Designing a nanobody against NrdH-redoxin

The target is NrdH-redoxin from Bacillaceae: MEPVLFFTQPGCPPCAYAKNYFDEHNIPYTLKDIQKDAKAKKILMTKYDSYSTPTFVIGDQVIIGFNQERIMELLNIRD

The starting nanobody, numbered sequentially like the target: QVQLQESGGGLVQAGGSLRLSCAASGRTIGFYAIGWFRQAPGKEREFVATVYVSDGSTVYADFVKGRFTLSRDNAKNMVYLQMNSLKPEDTAVYYCGASVAYGDLPRERLYGYWGQGTQVTVSS

Predicted starting complex, target first:
């Protein structure tokens, strides 16, 4: 399974929704809280050109927002 | 699959009104906001208005100035943009977009799903 980098922050309803989805489907991910981790926030903005959460990095693809169909396609998952 | 379909565009005289509709189908439960953007020939797509799915609150671009009203019908997964006091500069293709990201909703990059667009033409 492709490793998933999951950028999040507190008070982000779509982040909470995405995390619950990943947990319920046993999808492994590395969580980066951009409020608690200033280096993660800088990487998100500079390397991935994103100013929003959730943002997912899967292989070479950057997915801004929980686009469930696109993420499942990249992870080769059927729901 | 998620699909967004706009309708209600057309030709109208300055000062007139149009009501645009955006029908959302498929898996819509994860949408954070549904909004409208527009693009005139030779211009960048610009934000018009968006509505938060959770509580129905709205955000409007400054140029709207109370002329447009965004509303929704949750039972039908429909979002409506009532456009009044139309001006020739409102002429554009209007696109419906759905956001699944938290952030600055006027930014088009937050919207991961888009319709095909509907033409609005306002004659003088």
């Amino acid at each position: 399974m492709e490793p998933v980098l999951f950028f999040t922050q507190p008070g982000c309803p779509p982040c909470a929704y995405a995390k619950n989805y990943f947990d319920e489907h046993n999808i492994p991910y590395t969580l980066k809280d951009i409020q608690k981790d200033a280096k993660a926030k800088k990487i998100l903005m500079t390397k991935y050109d994103s100013y929003s959460t959730p943002t997912f990095v899967i292989g070479d693809q950057v997915i801004i927002g929980f686009n469930q169909e696109r993420i499942m396609e990249l992870l080769n998952i059927r729901d | 699959q998620v699909q967004l379909q706009e309708s209600g565009g057309g030709l109208v005289q300055a000062g007139g009104s149009l009501r645009l509709s955006c029908a959302a189908s498929g898996r819509t439960i994860g949408f954070y906001a549904i909004g409208w953007f527009r693009q005139a020939p030779g211009k960048e797509r610009e934000f018009v208005a968006t509505v938060y799915v959770s509580d129905g609150s709205t955000v409007y671009a400054d140029f709207v100035k109370g002329r447009f009203t965004l509303s929704r019908d949750n039972a039908k997964n429909m979002v409506y943009l009532q456009m009044n006091s139309l001006k020739p500069e409102d002429t554009a293709v209007y696109y419906c977009g759905a956001s699944v990201a938290y952030g600055d909703l006027p930014r088009e990059r937050l919207y991961g799903y888009w319709g095909q667009g509907t033409q609005v033409t306002v004659s003088s």

Every structure here, and every verdict on whether a change helps or hurts binding, is computed rather than measured.

The first trial makes the nanobody swaps Val53Ala, Val100Met and Leu110Glu, for a large predicted gain. The starting design has no reliable placement on the target, but this one settles. In the CDR3 loop, Met100 lies against the target's Pro14, Tyr17 and Phe66 and forms a backbone hydrogen bond with Phe66, while Glu110 rests on target Ile64. Ala53, in CDR2, makes no lasting contact. Flexible, greasy methionine plausibly suits those rings, though the credit is shared. This design becomes the current lead.

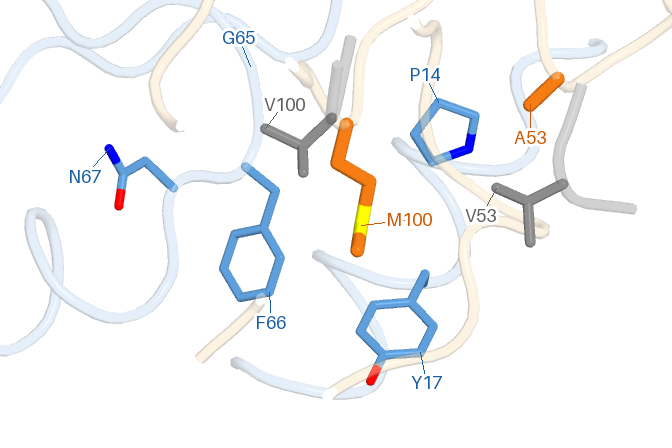
Val100Met and Val53Ala with target Pro14, Tyr17 and Phe66, showing old side chains in gray, new ones in orange and the target in blue. Only one of the repeated predictions is pictured each time, with dashes for its possible hydrogen bonds; the text counts only contacts that most of the models share.

Next, Arg107Lys and Glu110Pro in CDR3 come out far behind the current lead in the prediction. Arg107 forms a salt bridge with target Asp49, hydrogen-bonds to its backbone and leans on Tyr51. Lysine keeps the charge but only grazes Tyr51, perhaps because it lacks arginine's broad, flat tip. Pro110 still meets target Ile64, but may constrain the loop.

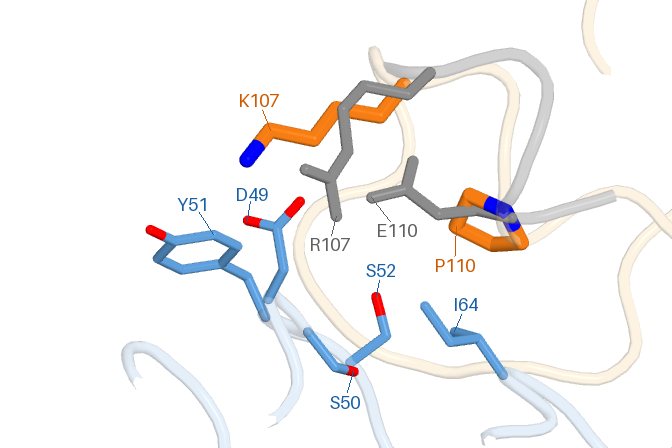
Arg107Lys and Glu110Pro with target Asp49, Tyr51 and Ile64.

Arg27Pro, Ser54Gly and Ala101Pro together are strongly disfavored by the calculation. In CDR1, proline gives up Arg27's hydrogen bond to target Gln68 and salt bridge to Glu69, and in CDR2, glycine loses Ser54's contact with target Pro13. Pro101, like the alanine, only brushes the target, but the whole nanobody shifts position.

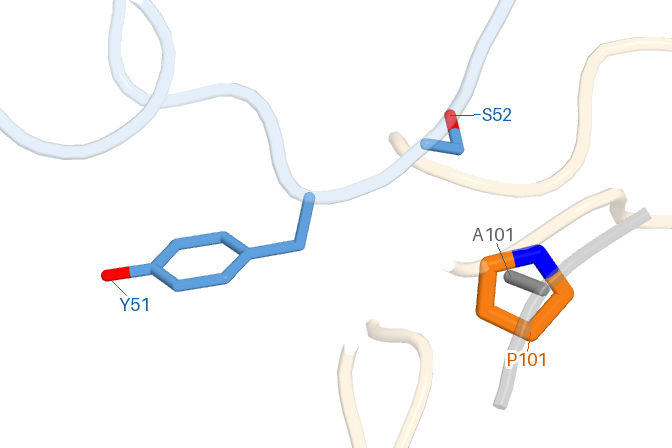
Ala101Pro with target Tyr51 and Ser52, the old binder overlaid on the new pose.

Met100Tyr with Asp104Gly brings a large predicted loss. Tyr100 retains both the backbone bond and the contact with target Phe66 but lets go of Pro14 and Tyr17, suggesting that a rigid ring fits here less well than a pliable chain. Further along CDR3, Gly104 loses the backbone hydrogen bond Asp104 makes with target Tyr51.

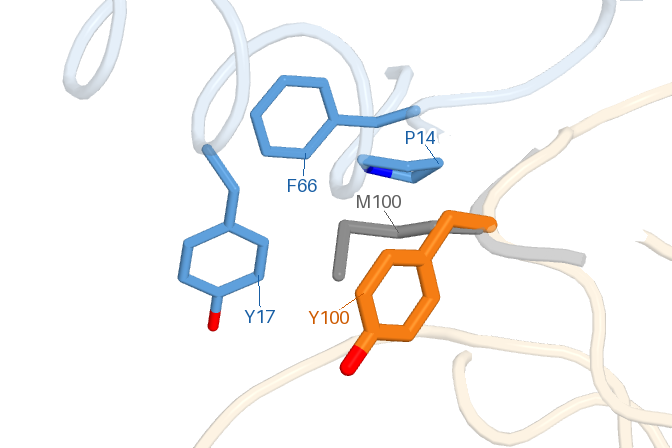
Met100Tyr with target Pro14, Tyr17 and Phe66.

The pair Asp104Pro and Arg109Glu also comes out behind in the prediction. Arg109 in CDR3 binds target Asp49 through a salt bridge and a hydrogen bond to its backbone, so glutamate likely turns attraction into repulsion. Pro104 touches target Tyr51 and hydrogen-bonds to Ser52, but loses the backbone pairing with Tyr51.

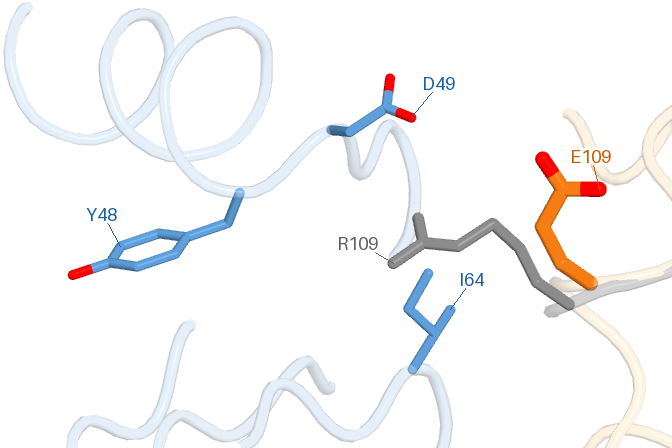
Arg109Glu with target Asp49 and Ile64.

Ser99Ile and Gly112Asp, both in CDR3, are favored by the calculation. Serine only skims target Ile64 and Gly65, whereas isoleucine nestles against both, probably covering a nonpolar patch. Asp112 makes fuller contact with target Asn67 than glycine does. Although the nanobody's Tyr113 loses its hydrogen bond to Asn67 and Glu110 eases off Ile64, this design is now the current lead.

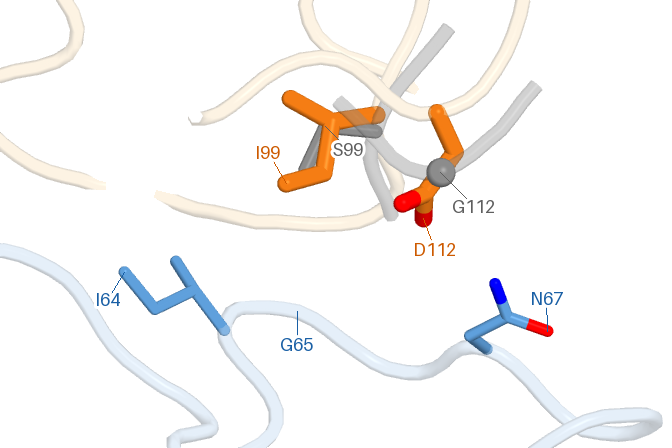
Ser99Ile and Gly112Asp with target Ile64, Gly65 and Asn67.

With Ala101Met and Glu110Ile, the predicted loss is large, and the nanobody can no longer be placed reliably. Ala101 sits lightly among target Pro14, Ser52, Thr53, Pro54 and Gly65, while Glu110 only skirts Ile64. Methionine may be too big for the space at 101, but there are no dependable new contacts to confirm it.

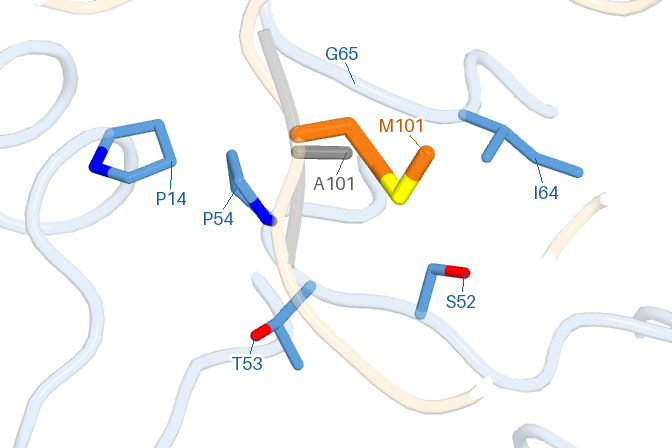
Ala101Met with target Pro14, Ser52, Thr53, Pro54 and Gly65.

A trial of Phe31Tyr, Tyr102Thr and Arg107Tyr falls behind in the prediction. Tyr31 in CDR1 keeps phenylalanine's contacts with target Pro13 and Tyr17. Thr102 in CDR3 holds the backbone bond to target Thr53 and the contact with Cys12, but no longer reaches Gln9. Uncharged Tyr107 abandons target Asp49 and Tyr51, and the nanobody's Arg109 loses its bond to the Asp49 backbone.

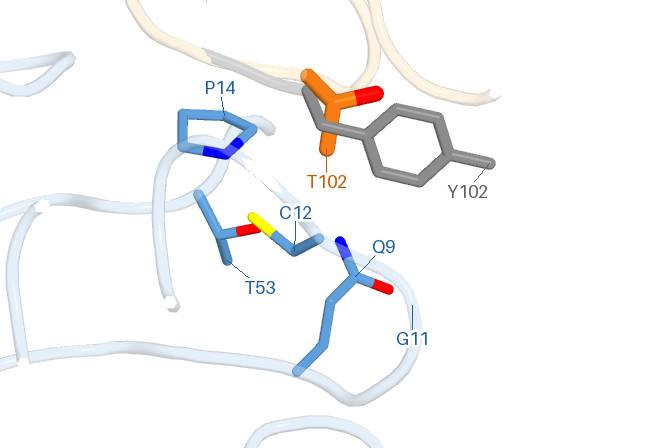
Tyr102Thr with target Gln9, Cys12 and Thr53.

The calculation strongly disfavors Tyr102Ser with Arg107Leu. Little serine preserves the backbone bond to target Thr53 but touches neither Gln9 nor Cys12. Leucine cannot form a salt bridge with target Asp49, and it leaves Tyr51 too. Either swap could account for the drop.

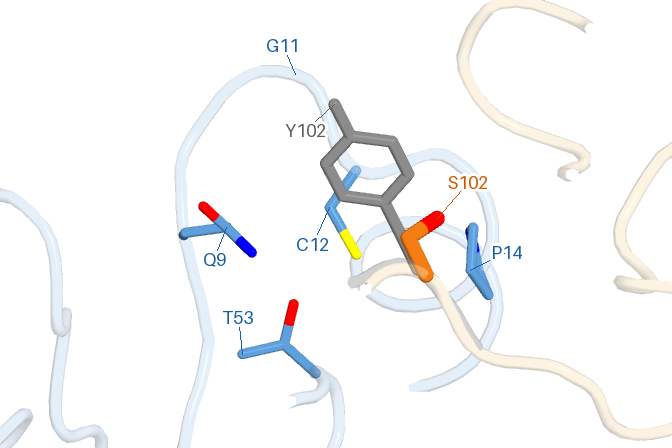
Tyr102Ser with target Gln9, Cys12 and Thr53.

Ile99Ser and Tyr113Met give a predicted loss. Back to serine, position 99 releases target Ile64 and Gly65, and Met113 lacks even the tyrosine's faint contact with Asn67 and Glu69. The nanobody's Glu110 returns to Ile64 without making up the difference. This supports a role for isoleucine at 99, though it doesn't isolate one.

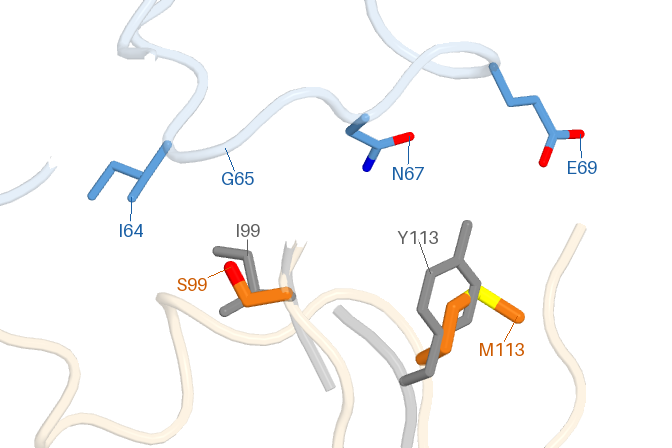
Ile99Ser and Tyr113Met with target Ile64, Gly65, Asn67 and Glu69.

Combining Asp104Asn, Asp112Trp and Tyr113Ala is disfavored by the calculation. Asn104 keeps the backbone bond to target Tyr51, and Trp112 spreads over Gly65 and Phe66 as well as Asn67. Ala113 drops only glancing contacts. The contacts don't explain this result, and covering more of the target is evidently no guarantee of a gain.

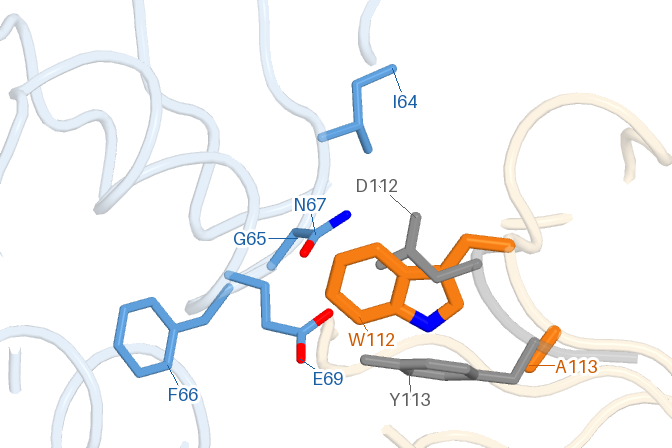
Asp112Trp and Tyr113Ala with target Gly65, Phe66, Asn67 and Glu69.

Ser54Asn, Tyr102Gln and Leu105Gly come out behind in the prediction. Asn54 sits more closely against target Pro13, and Gln102 trades contact with Gln9 for a hydrogen bond to the backbone of Gly11. However, glycine removes the leucine side chain that rests on target Ser52, and it may loosen CDR3: Ile99 slips off target Ile64, and Arg109 loses its bond to the Asp49 backbone.

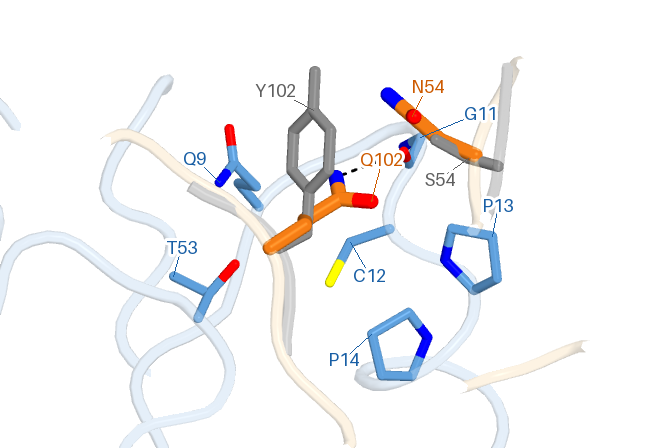
Tyr102Gln and Ser54Asn with target Gln9, Gly11, Cys12 and Pro13.

Pairing Tyr102Thr with Arg107Lys yields a predicted loss. Threonine again keeps target Cys12 and Thr53 but misses Gln9. Lysine finds no stable partner, and Arg109's bond to the backbone of target Asp49 goes too. Positive charge alone seems insufficient at 107.

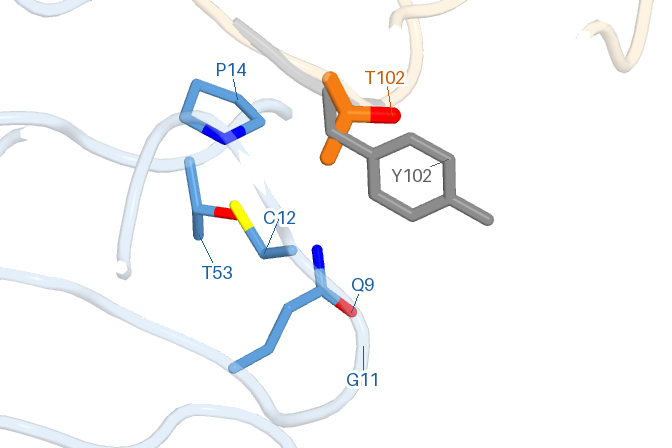
Tyr102Thr with target Gln9, Cys12 and Thr53.

Phe31Val, Gly103Asn and Glu110Ile land far behind in the prediction. Valine reaches target Tyr17 but not Pro13, while Ile110 settles against Ile64. Asn103 adds hydrogen bonds to target Gln9 and Ser52, yet its neighbors suffer: Asp104 loses its backbone bond to Tyr51, Leu105 leaves Ser52, and Arg109 releases the Asp49 backbone. This stretch of CDR3 may depend on glycine's conformational freedom.

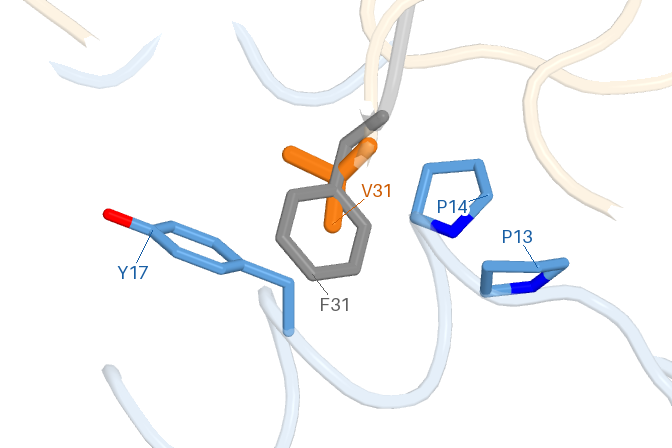
Phe31Val with target Pro13 and Tyr17.

Gly30Asp and Phe31Tyr, side by side in CDR1, produce a predicted gain. Position 30 has no lasting target contact before or after, and Tyr31 lies against target Pro13 and Tyr17 just as phenylalanine does. The nanobody's Arg27 gains a hydrogen bond to Tyr17, while Met100 loses touch with Pro14. CDR1 may be better positioned, but the contacts don't show which swap matters. Both carry forward into the current lead.

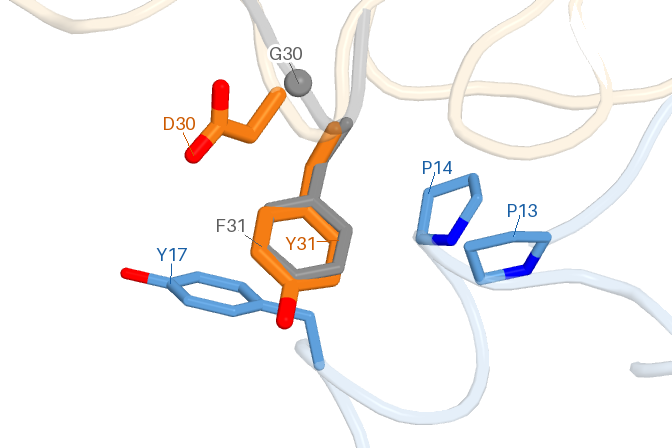
Phe31Tyr and Gly30Asp with target Pro13, Pro14 and Tyr17.

Tyr31Phe together with Asp104Gly is disfavored by the calculation. Phe31 adds contact with target Pro14, as do Met100 and Tyr102, and this time Gly104 keeps the backbone bond to Tyr51. But Leu105 comes off target Ser52, and Arg109 loses its bond to the Asp49 backbone. Aspartate at 104 might help shape the loop, although the missing hydroxyl at 31 could also matter.

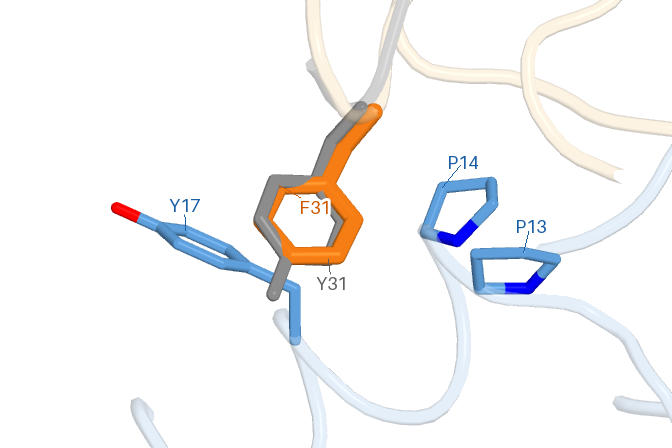
Tyr31Phe with target Pro13, Pro14 and Tyr17.

For Tyr102Gly and Arg109Phe, the predicted loss is large. Glycine maintains the backbone bond to target Thr53 but has no side chain to offer Gln9 and Cys12. Phenylalanine forfeits both the salt bridge and the hydrogen bond to target Asp49, finding nothing in their place.

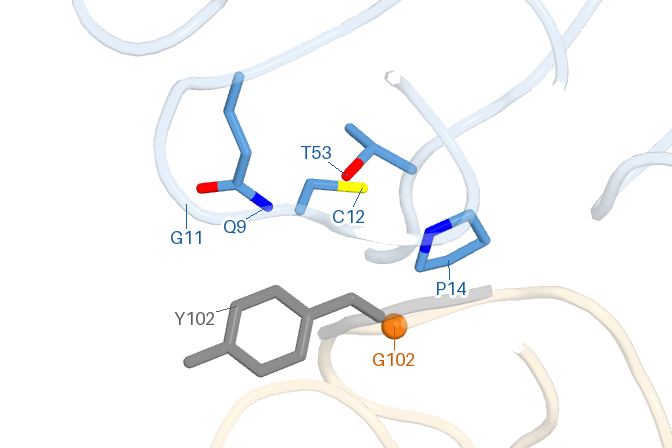
Tyr102Gly with target Gln9, Cys12 and Thr53.

The best design overall carries Gly30Asp, Phe31Tyr, Val53Ala, Ser99Ile, Val100Met, Leu110Glu and Gly112Asp. It comes out far ahead of the start in the prediction, with a confidently modelled interface.

Its sequence is: QVQLQESGGGLVQAGGSLRLSCAASGRTIDYYAIGWFRQAPGKEREFVATVYASDGSTVYADFVKGRFTLSRDNAKNMVYLQMNSLKPEDTAVYYCGAIMAYGDLPREREYDYWGQGTQVTVSS

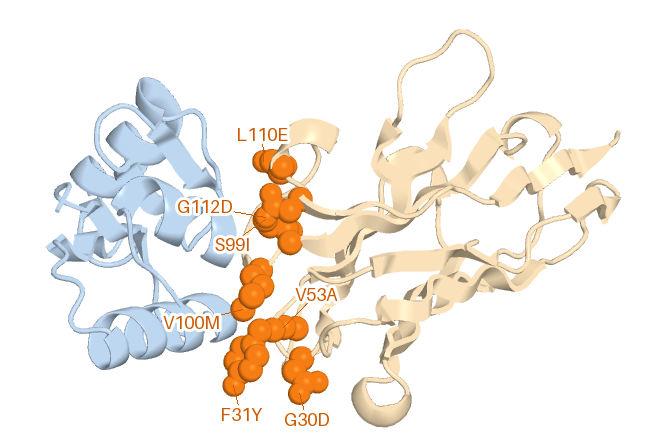
The whole final complex, with the target in pale blue, the nanobody in pale orange and side chains that differ from the start as orange spheres.

So what does this target want? Since swaps always come in groups, these preferences are inferences. The predictions favor an interface carried mainly by CDR3, with backbone hydrogen bonds from nanobody positions 100, 102 and 104 to target Phe66, Thr53 and Tyr51. They favor nonpolar isoleucine at 99 against target Ile64 and Gly65, flexible methionine at 100 against Tyr17 and Phe66, and tyrosine at 102 spanning Gln9 and Cys12. Arginines at 107 and 109 meet the target's acidic Asp49, Leu105 covers Ser52, and Asp112 sits by Asn67. Outside CDR3, the favored design puts Tyr31's ring against target Pro13 and Tyr17, supported by Ser54 and Arg27.

The predictions argue against replacing either CDR3 arginine, even with lysine at 107, and against shrinking Tyr102, enlarging Ala101 or Gly103, or changing Asp104. Designs that introduce proline into the loops also fare poorly, and new contacts are unlikely to pay if they disturb the existing hold on target Asp49, Tyr51 and Ser52.